# Shaping a minibinder against TsaE

A phenylalanine in a loop is the landmark of this site on TsaE, a bacterial protein involved in tRNA threonylcarbamoyladenosine biosynthesis. Nothing here was measured: all structures and binding effects are computational predictions.

Target sequence: MRVFSSSEEETLKIGELIGRNLRGAEVICLIGPLGAGKTTLIRGIAKGMGLLEGYQVRSPTFTLINEYPTEKGLLIHADLYRVKELDLEEFMGRGVLVVEWGEGLQVCTCTIRIEIWQEGRVLDFSECEELATALSYGKAC

Starting binder, 94 residues: NARRLQREFDRNMREFERLVSAAERRPGGISFEALRQIRLKLQRAAQRAQQLDEIMGDPAGRRRRLRRQMRARERLIRLLRRVRERRRRARRAA

Modelled complex:
Amino acid sequence: MRVFSSSEEETLKIGELIGRNLRGAEVICLIGPLGAGKTTLIRGIAKGMGLLEGYQVRSPTFTLINEYPTEKGLLIHADLYRVKELDLEEFMGRGVLVVEWGEGLQVCTCTIRIEIWQEGRVLDFSECEELATALSYGKAC
Amino acid sequence: NARRLQREFDRNMREFERLVSAAERRPGGISFEALRQIRLKLQRAAQRAQQLDEIMGDPAGRRRRLRRQMRARERLIRLLRRVRERRRRARRAA
């Protein structure tokens, strides 16, 4: 399934729908070039999971991994760009793990590919069947 | 207020530096929880730095906080490299 997003707001709303459909232990790997909207999508996911007040999702540039409390448990945001020292298996089962630049990781339970297309983005859920089904049902409603 | 945010940034950075220094002196493995606390201190400091950058027109202050965070990142990467190597050796020995 491919979903077009024409704006930052649409990317946030898609992320929110994703977050509402998470169970609390998924490993979501986000693949796409710089500026594709990966962090924007994660902000939406956090909102959909019920991010607690006083927290804002930010790129973990200096921290490597950020943790955020949500109503659905922890959202753990990792960025593997130029960093190979992280052992993601330690985070399995501690919450929803969202990994930027995690191409080909065996721990991924869902991979979302984001492509820049014209003035928007295409989000590809082909490697994320369970979530794709949930998103198609929510969209049809 | 800016003064409170700056004190919170400084406190979290000092706590990060203390925890990392203690971890660097230990020849054994570092627990997941110890690493998590180190990361959480840096995360809290980064949040305060961003809040300061949003409310203050102070480029020199922003550069100082950025340099401190970059040095902290370098220390964290070195620590994680040691942890990964220790775990790799432990797995081979098992």

That phenylalanine, target Phe62, lies against the binder's helix 3, while helix 2 runs along the target strand carrying Ile65, Asn66 and Glu67. All mutations are in the binder, and each variant is built on and compared with the incumbent, the best design so far.

## Gln47→Met and Gln69→Met

Versus the starting design, this variant is predicted to be the stronger binder, and both mutations carry forward. Met69 in helix 3 rests on target Phe62 as glutamine did, and its nonpolar chain may suit the ring better. Met47 in helix 2 only grazes target Gly54. Their contributions cannot be separated.

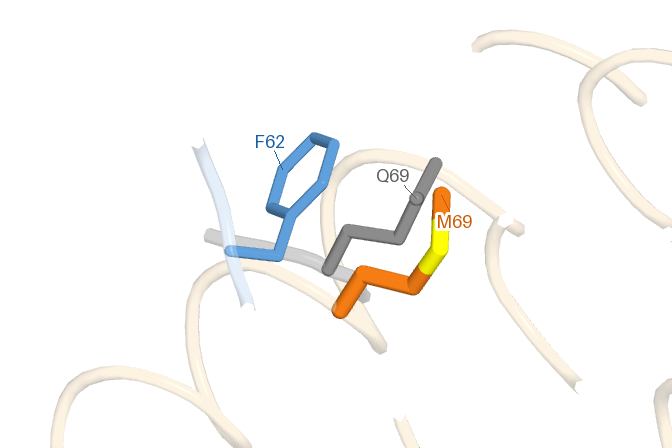
Gln69→Met beside target Phe62, with the old side chain gray, the new one orange and target residues blue. These views use one predicted model apiece and draw its polar contacts as dashes; the text follows the consensus of the predictions, so the two can differ.

## Phe32→Tyr

The modeled complex suggests that Phe32→Tyr loosens binding, so phenylalanine stays. Either ring at this helix 2 position meets target Glu90, Phe91 and Arg94. Elsewhere, binder Leu40 loses target Glu67 and binder Leu42 loses target Phe62, so accommodating the hydroxyl may shift the helix.

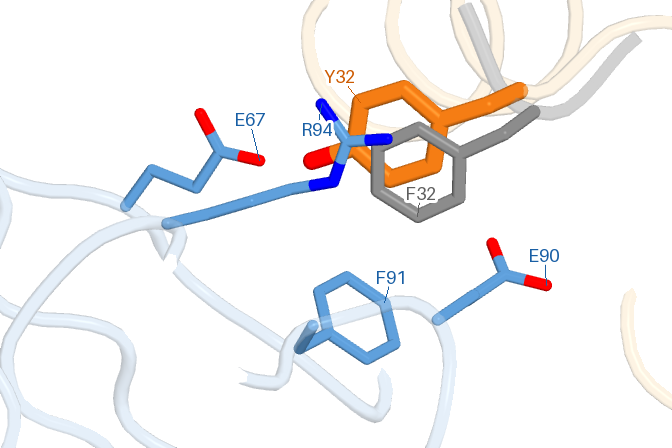
Phe32→Tyr with target Glu67, Glu90, Phe91 and Arg94.

## Leu66→Met, Arg73→Val and Leu80→Phe

With these helix 3 mutations, the binder is expected to engage the target less readily, and the incumbent stands. Met66 and Val73 still meet target Phe62, and Phe80 adds packing against target Leu64, Ile65 and Leu86. However, Arg73's hydrogen bond to the backbone of target Thr61 disappears, a loss that may outweigh the added packing.

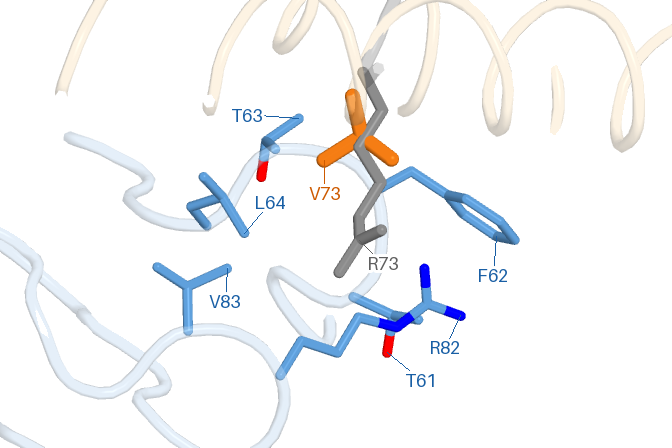
Arg73→Val near target Thr61, Phe62, Leu64 and Arg82.

## Phe32→Ala and Met69→Tyr

This variant is predicted to be a far weaker binder than the incumbent and is dropped. No reliable bound arrangement emerges, so contacts cannot explain the result. Removing a ring beside target Phe91 could cost packing, and adding one beside target Phe62 could cause crowding.

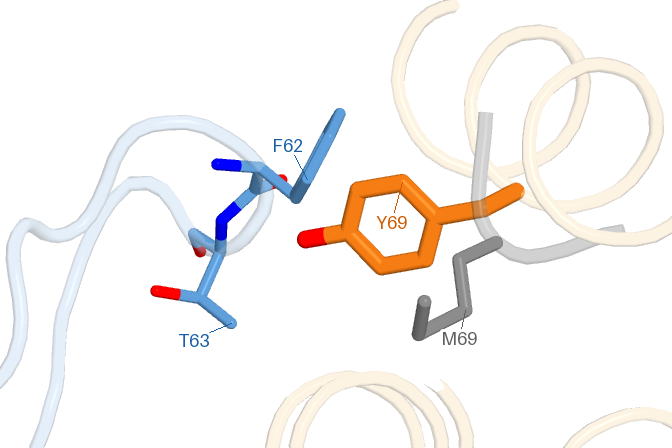
Met69→Tyr with target Phe62 and Thr63.

## Ala46→Val

Modeling suggests that Ala46→Val tightens binding, making this the new incumbent. Alanine on helix 2 scarcely reaches target Phe62, whereas valine's extra methyl groups settle against the ring, plausibly filling a hydrophobic gap. Binder Met70 loses its packing there, while binder Arg39 gains contact with target Ile65 and a salt bridge to target Glu67.

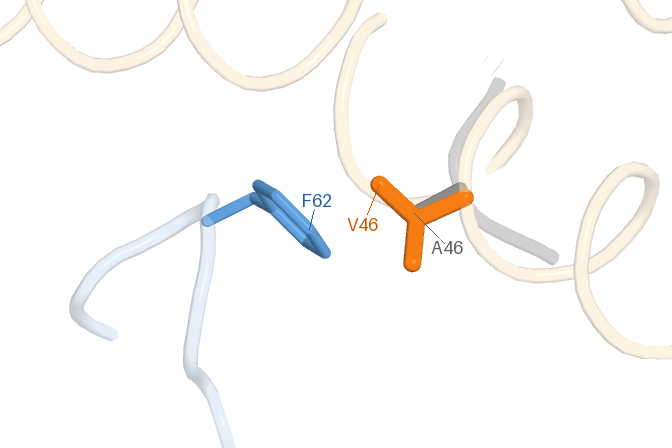
Ala46→Val beside target Phe62.

## Arg36→Leu and Glu54→Lys

Carrying this pair, the binder is expected to bind far less readily, and neither mutation is kept. In the incumbent, these helix 2 residues form salt bridges, Arg36 with target Glu67 and Glu54 with target Arg58. The variant cannot be placed with confidence, but lost charge pairing is a reasonable inference: leucine is neutral, and lysine would repel arginine.

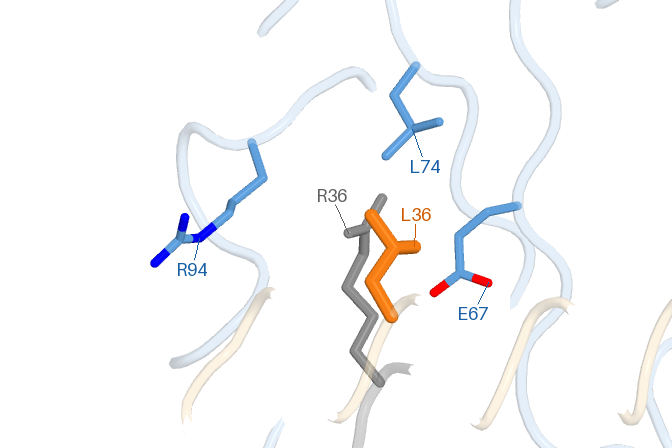
Arg36→Leu with target Glu67, Leu74 and Arg94.

## Gln50→Tyr, Met70→Glu and Arg87→Val

Against the incumbent, this variant is computed to be the stronger binder, and all three mutations carry forward. Tyr50 in helix 2 gives up glutamine's hydrogen bond to target Arg58 but still lies against it, perhaps benefiting from the attraction between a ring and a cation. In helix 3, position 70 still only brushes target Phe62. Val87 forfeits salt bridges to target Asp87 and Glu90, while binder Arg91 picks up the latter. No single mutation can claim the gain.

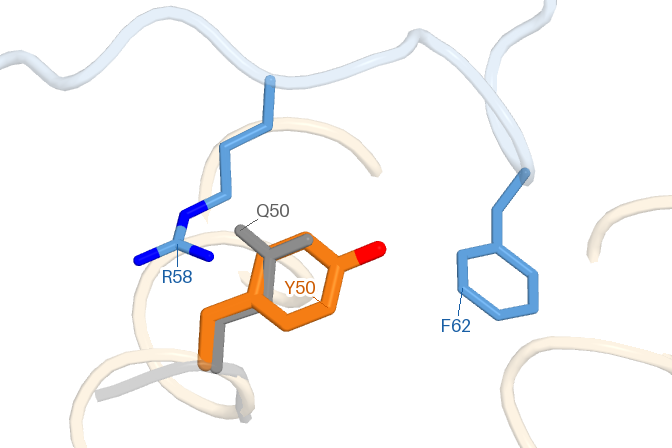
Gln50→Tyr with target Arg58 and Phe62.

## Phe32→Val

The modeled complex suggests that Phe32→Val leaves binding about the same, so the incumbent remains. Valine keeps contact with target Glu90 but not Phe91. An aromatic ring therefore seems dispensable here, at least in this design.

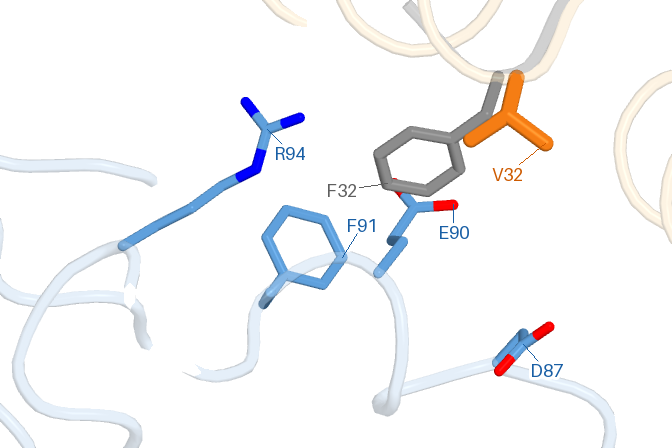
Phe32→Val with target Asp87, Glu90, Phe91 and Arg94.

## Arg73→Val

With Arg73→Val alone, the binder is predicted to bind less readily, and arginine stays. Valine touches target Phe62 and Leu64 and removes a positive charge near target Arg82, which now pairs with binder Glu70. These apparent benefits seem not to repay the lost hydrogen bond to the backbone of target Thr61.

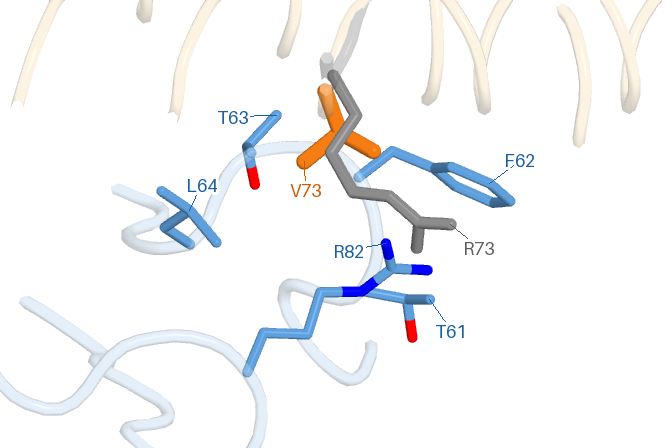
Arg73→Val with target Thr61, Phe62, Thr63, Leu64 and Arg82.

## Val46→Leu and Arg73→Leu

This variant is expected to be much the weaker binder and is set aside. Both leucines contact target Phe62, but the bond to target Thr61 is again missing. Leu46 may also be too bulky for the space valine fills, although the paired mutations leave that unproven.

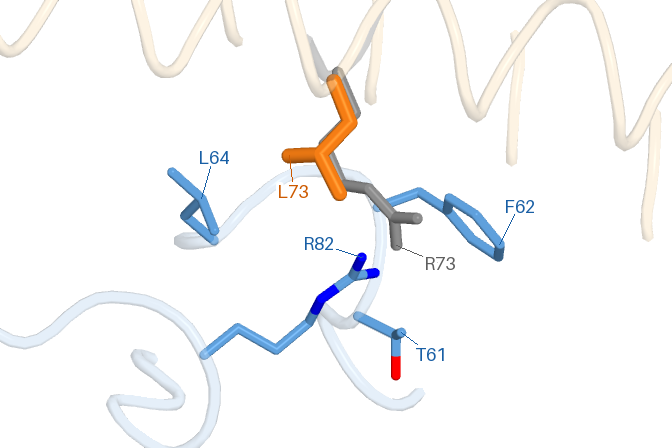
Arg73→Leu with target Thr61, Phe62, Leu64 and Arg82.

## Arg91→Asn

Modeling indicates that Arg91→Asn makes little difference to binding, and it is not adopted. Asparagine loses the salt bridge to target Glu90 and finds no lasting partner. That bridge, near the end of helix 3, may be worth little because water competes for exposed charges.

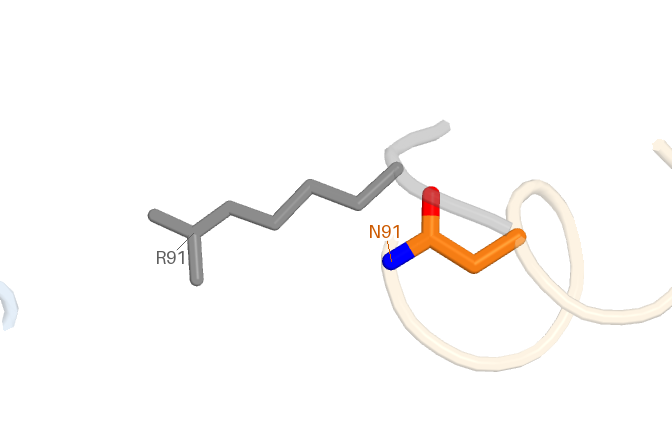
Arg91→Asn, with the old binder overlaid on the new pose and no target residue near enough to draw.

## Met69→His, Glu70→Phe and Arg73→Leu

With these mutations, the binder is predicted to bind far less readily, leaving the incumbent in place. Each new side chain lies against target Phe62, and Leu73 also reaches target Leu64 and Arg82. Surrounding the ring apparently cannot replace the bond to target Thr61, and the more polar His69 or bulky Phe70 may add to the cost.

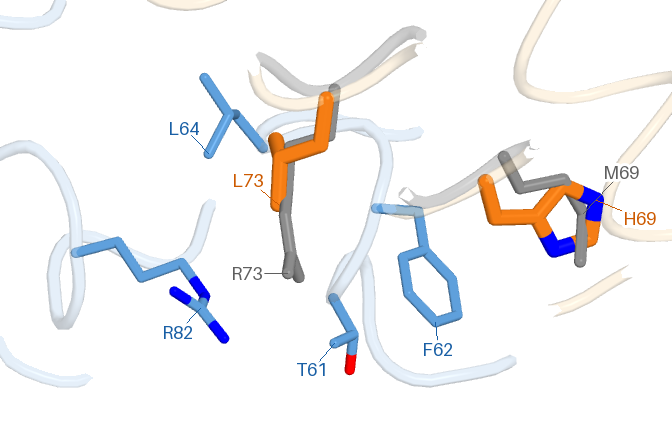
Arg73→Leu and Met69→His with target Thr61, Phe62, Leu64 and Arg82.

## Leu40→Phe, Met47→Ile and Tyr50→Asn

Versus the incumbent, this helix 2 variant is computed to be the weaker binder and is discarded. Ile47 loses the contact Met47 has by now made with target Tyr55, and Asn50 offers target Arg58 no ring. Phe40 still meets target Glu67, but binder Arg39 loses its salt bridge there. Any of these changes could contribute.

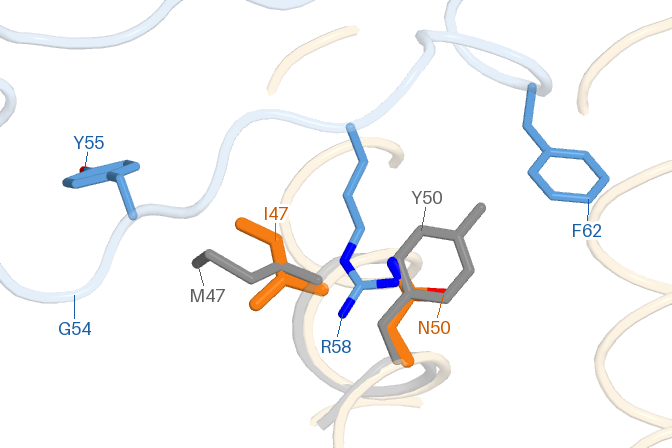
Tyr50→Asn and Met47→Ile with target Gly54, Tyr55, Arg58 and Phe62.

## Leu66→Tyr and Leu76→Met

The modeled complex suggests that this helix 3 pair hardly alters binding, so both leucines stay. Tyr66 takes over leucine's contact with target Phe62, while Met76 lets go of target Thr63. Both positions appear tolerant, unless opposing effects cancel.

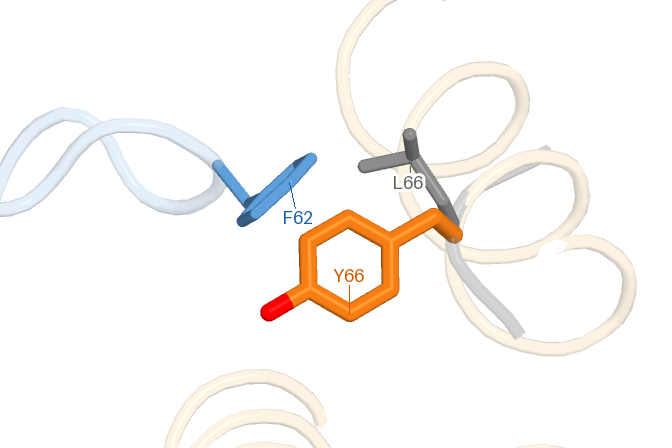
Leu66→Tyr beside target Phe62.

## Glu33→Asp

With Glu33→Asp, the binder is expected to bind much as before, and glutamate is retained. The shorter acid on helix 2 preserves the salt bridge to target Arg94, which probably explains the tie.

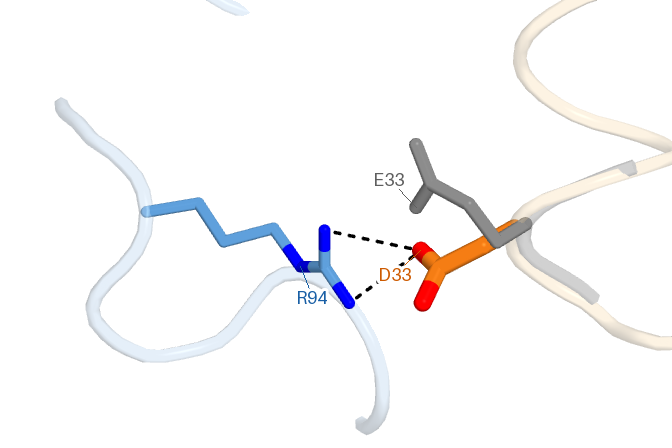
Glu33→Asp beside target Arg94.

## Gln43→Lys, Gln51→His and Arg84→Asn

This variant is predicted to be far weaker than the incumbent and is not kept. In helix 2, Lys43 preserves glutamine's contacts with target Asn66 and the Glu67 backbone, and His51 loses only a faint touch on target Gly54. In helix 3, Asn84 still bonds to the target backbone but surrenders the salt bridge to target Asp87. Binder Arg39 and Leu40 also lose some packing, yet the contacts do not clearly explain so large a drop.

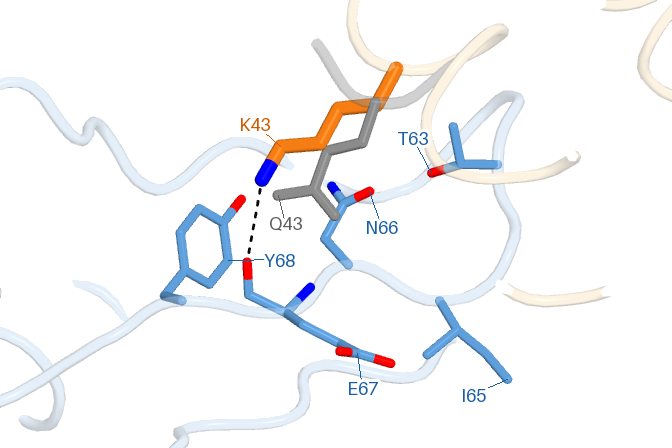
Gln43→Lys with target Thr63, Ile65, Asn66, Glu67 and Tyr68.

## Arg36→His, Arg39→Val and Glu54→Asp

Modeling suggests that these helix 2 mutations loosen binding greatly, so the incumbent holds. His36 hydrogen-bonds to target Glu67, but the arginines' salt bridges to it vanish, as does Arg39's bond to the backbone of target Ile65. Asp54 keeps its charge yet seems too short to reach target Arg58. The combined loss of polar pairing is a likely cause.

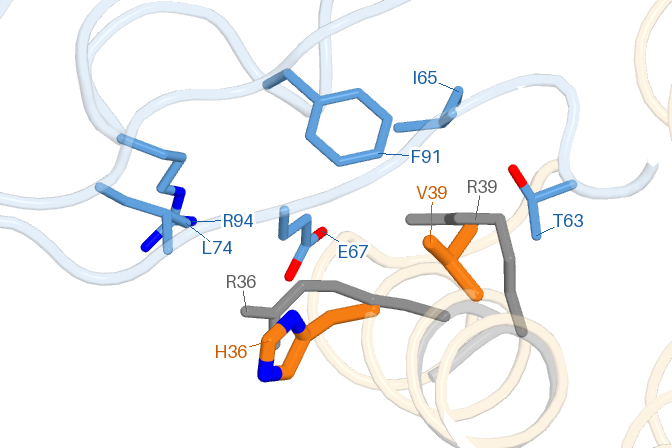
Arg39→Val and Arg36→His near target Thr63, Ile65, Glu67, Phe91 and Arg94.

## What TsaE wants from a binder

The best design carries Ala46→Val, Gln47→Met, Gln50→Tyr, Gln69→Met, Met70→Glu and Arg87→Val. Its interface is confidently modeled, and it is predicted to bind far better than the starting design.

Final sequence: NARRLQREFDRNMREFERLVSAAERRPGGISFEALRQIRLKLQRAVMRAYQLDEIMGDPAGRRRRLRRMERARERLIRLLRRVRERVRRARRAA

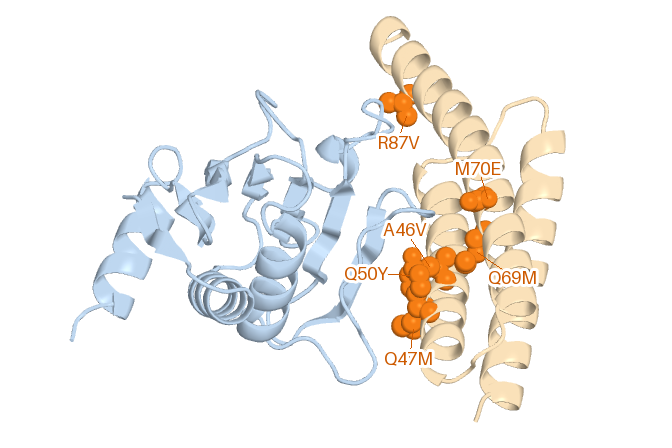
The final complex, with the target pale blue, the binder pale orange and side chains that differ from the start as orange spheres.

The predictions favor snug nonpolar packing around target Phe62, with valine at binder position 46 and, less certainly, methionine at 69. They also favor binder Arg73 bonding to the backbone of target Thr61: every variant with a hydrophobic replacement there fares worse.

Along helix 2, they favor long, complementary charges, with Arg36 and Arg39 facing target Glu67, and Glu54, alongside aromatic Tyr50, facing target Arg58. These preferences come from combined mutations, as does the case for keeping binder Gln43 and Arg84.

Binder positions 33, 66, 76 and 91 appear to tolerate the replacements tried, and position 32 accepts valine, though tyrosine is disfavored. Above all, the predictions argue against trading the backbone hydrogen bonds and central salt bridges for more hydrophobic contact.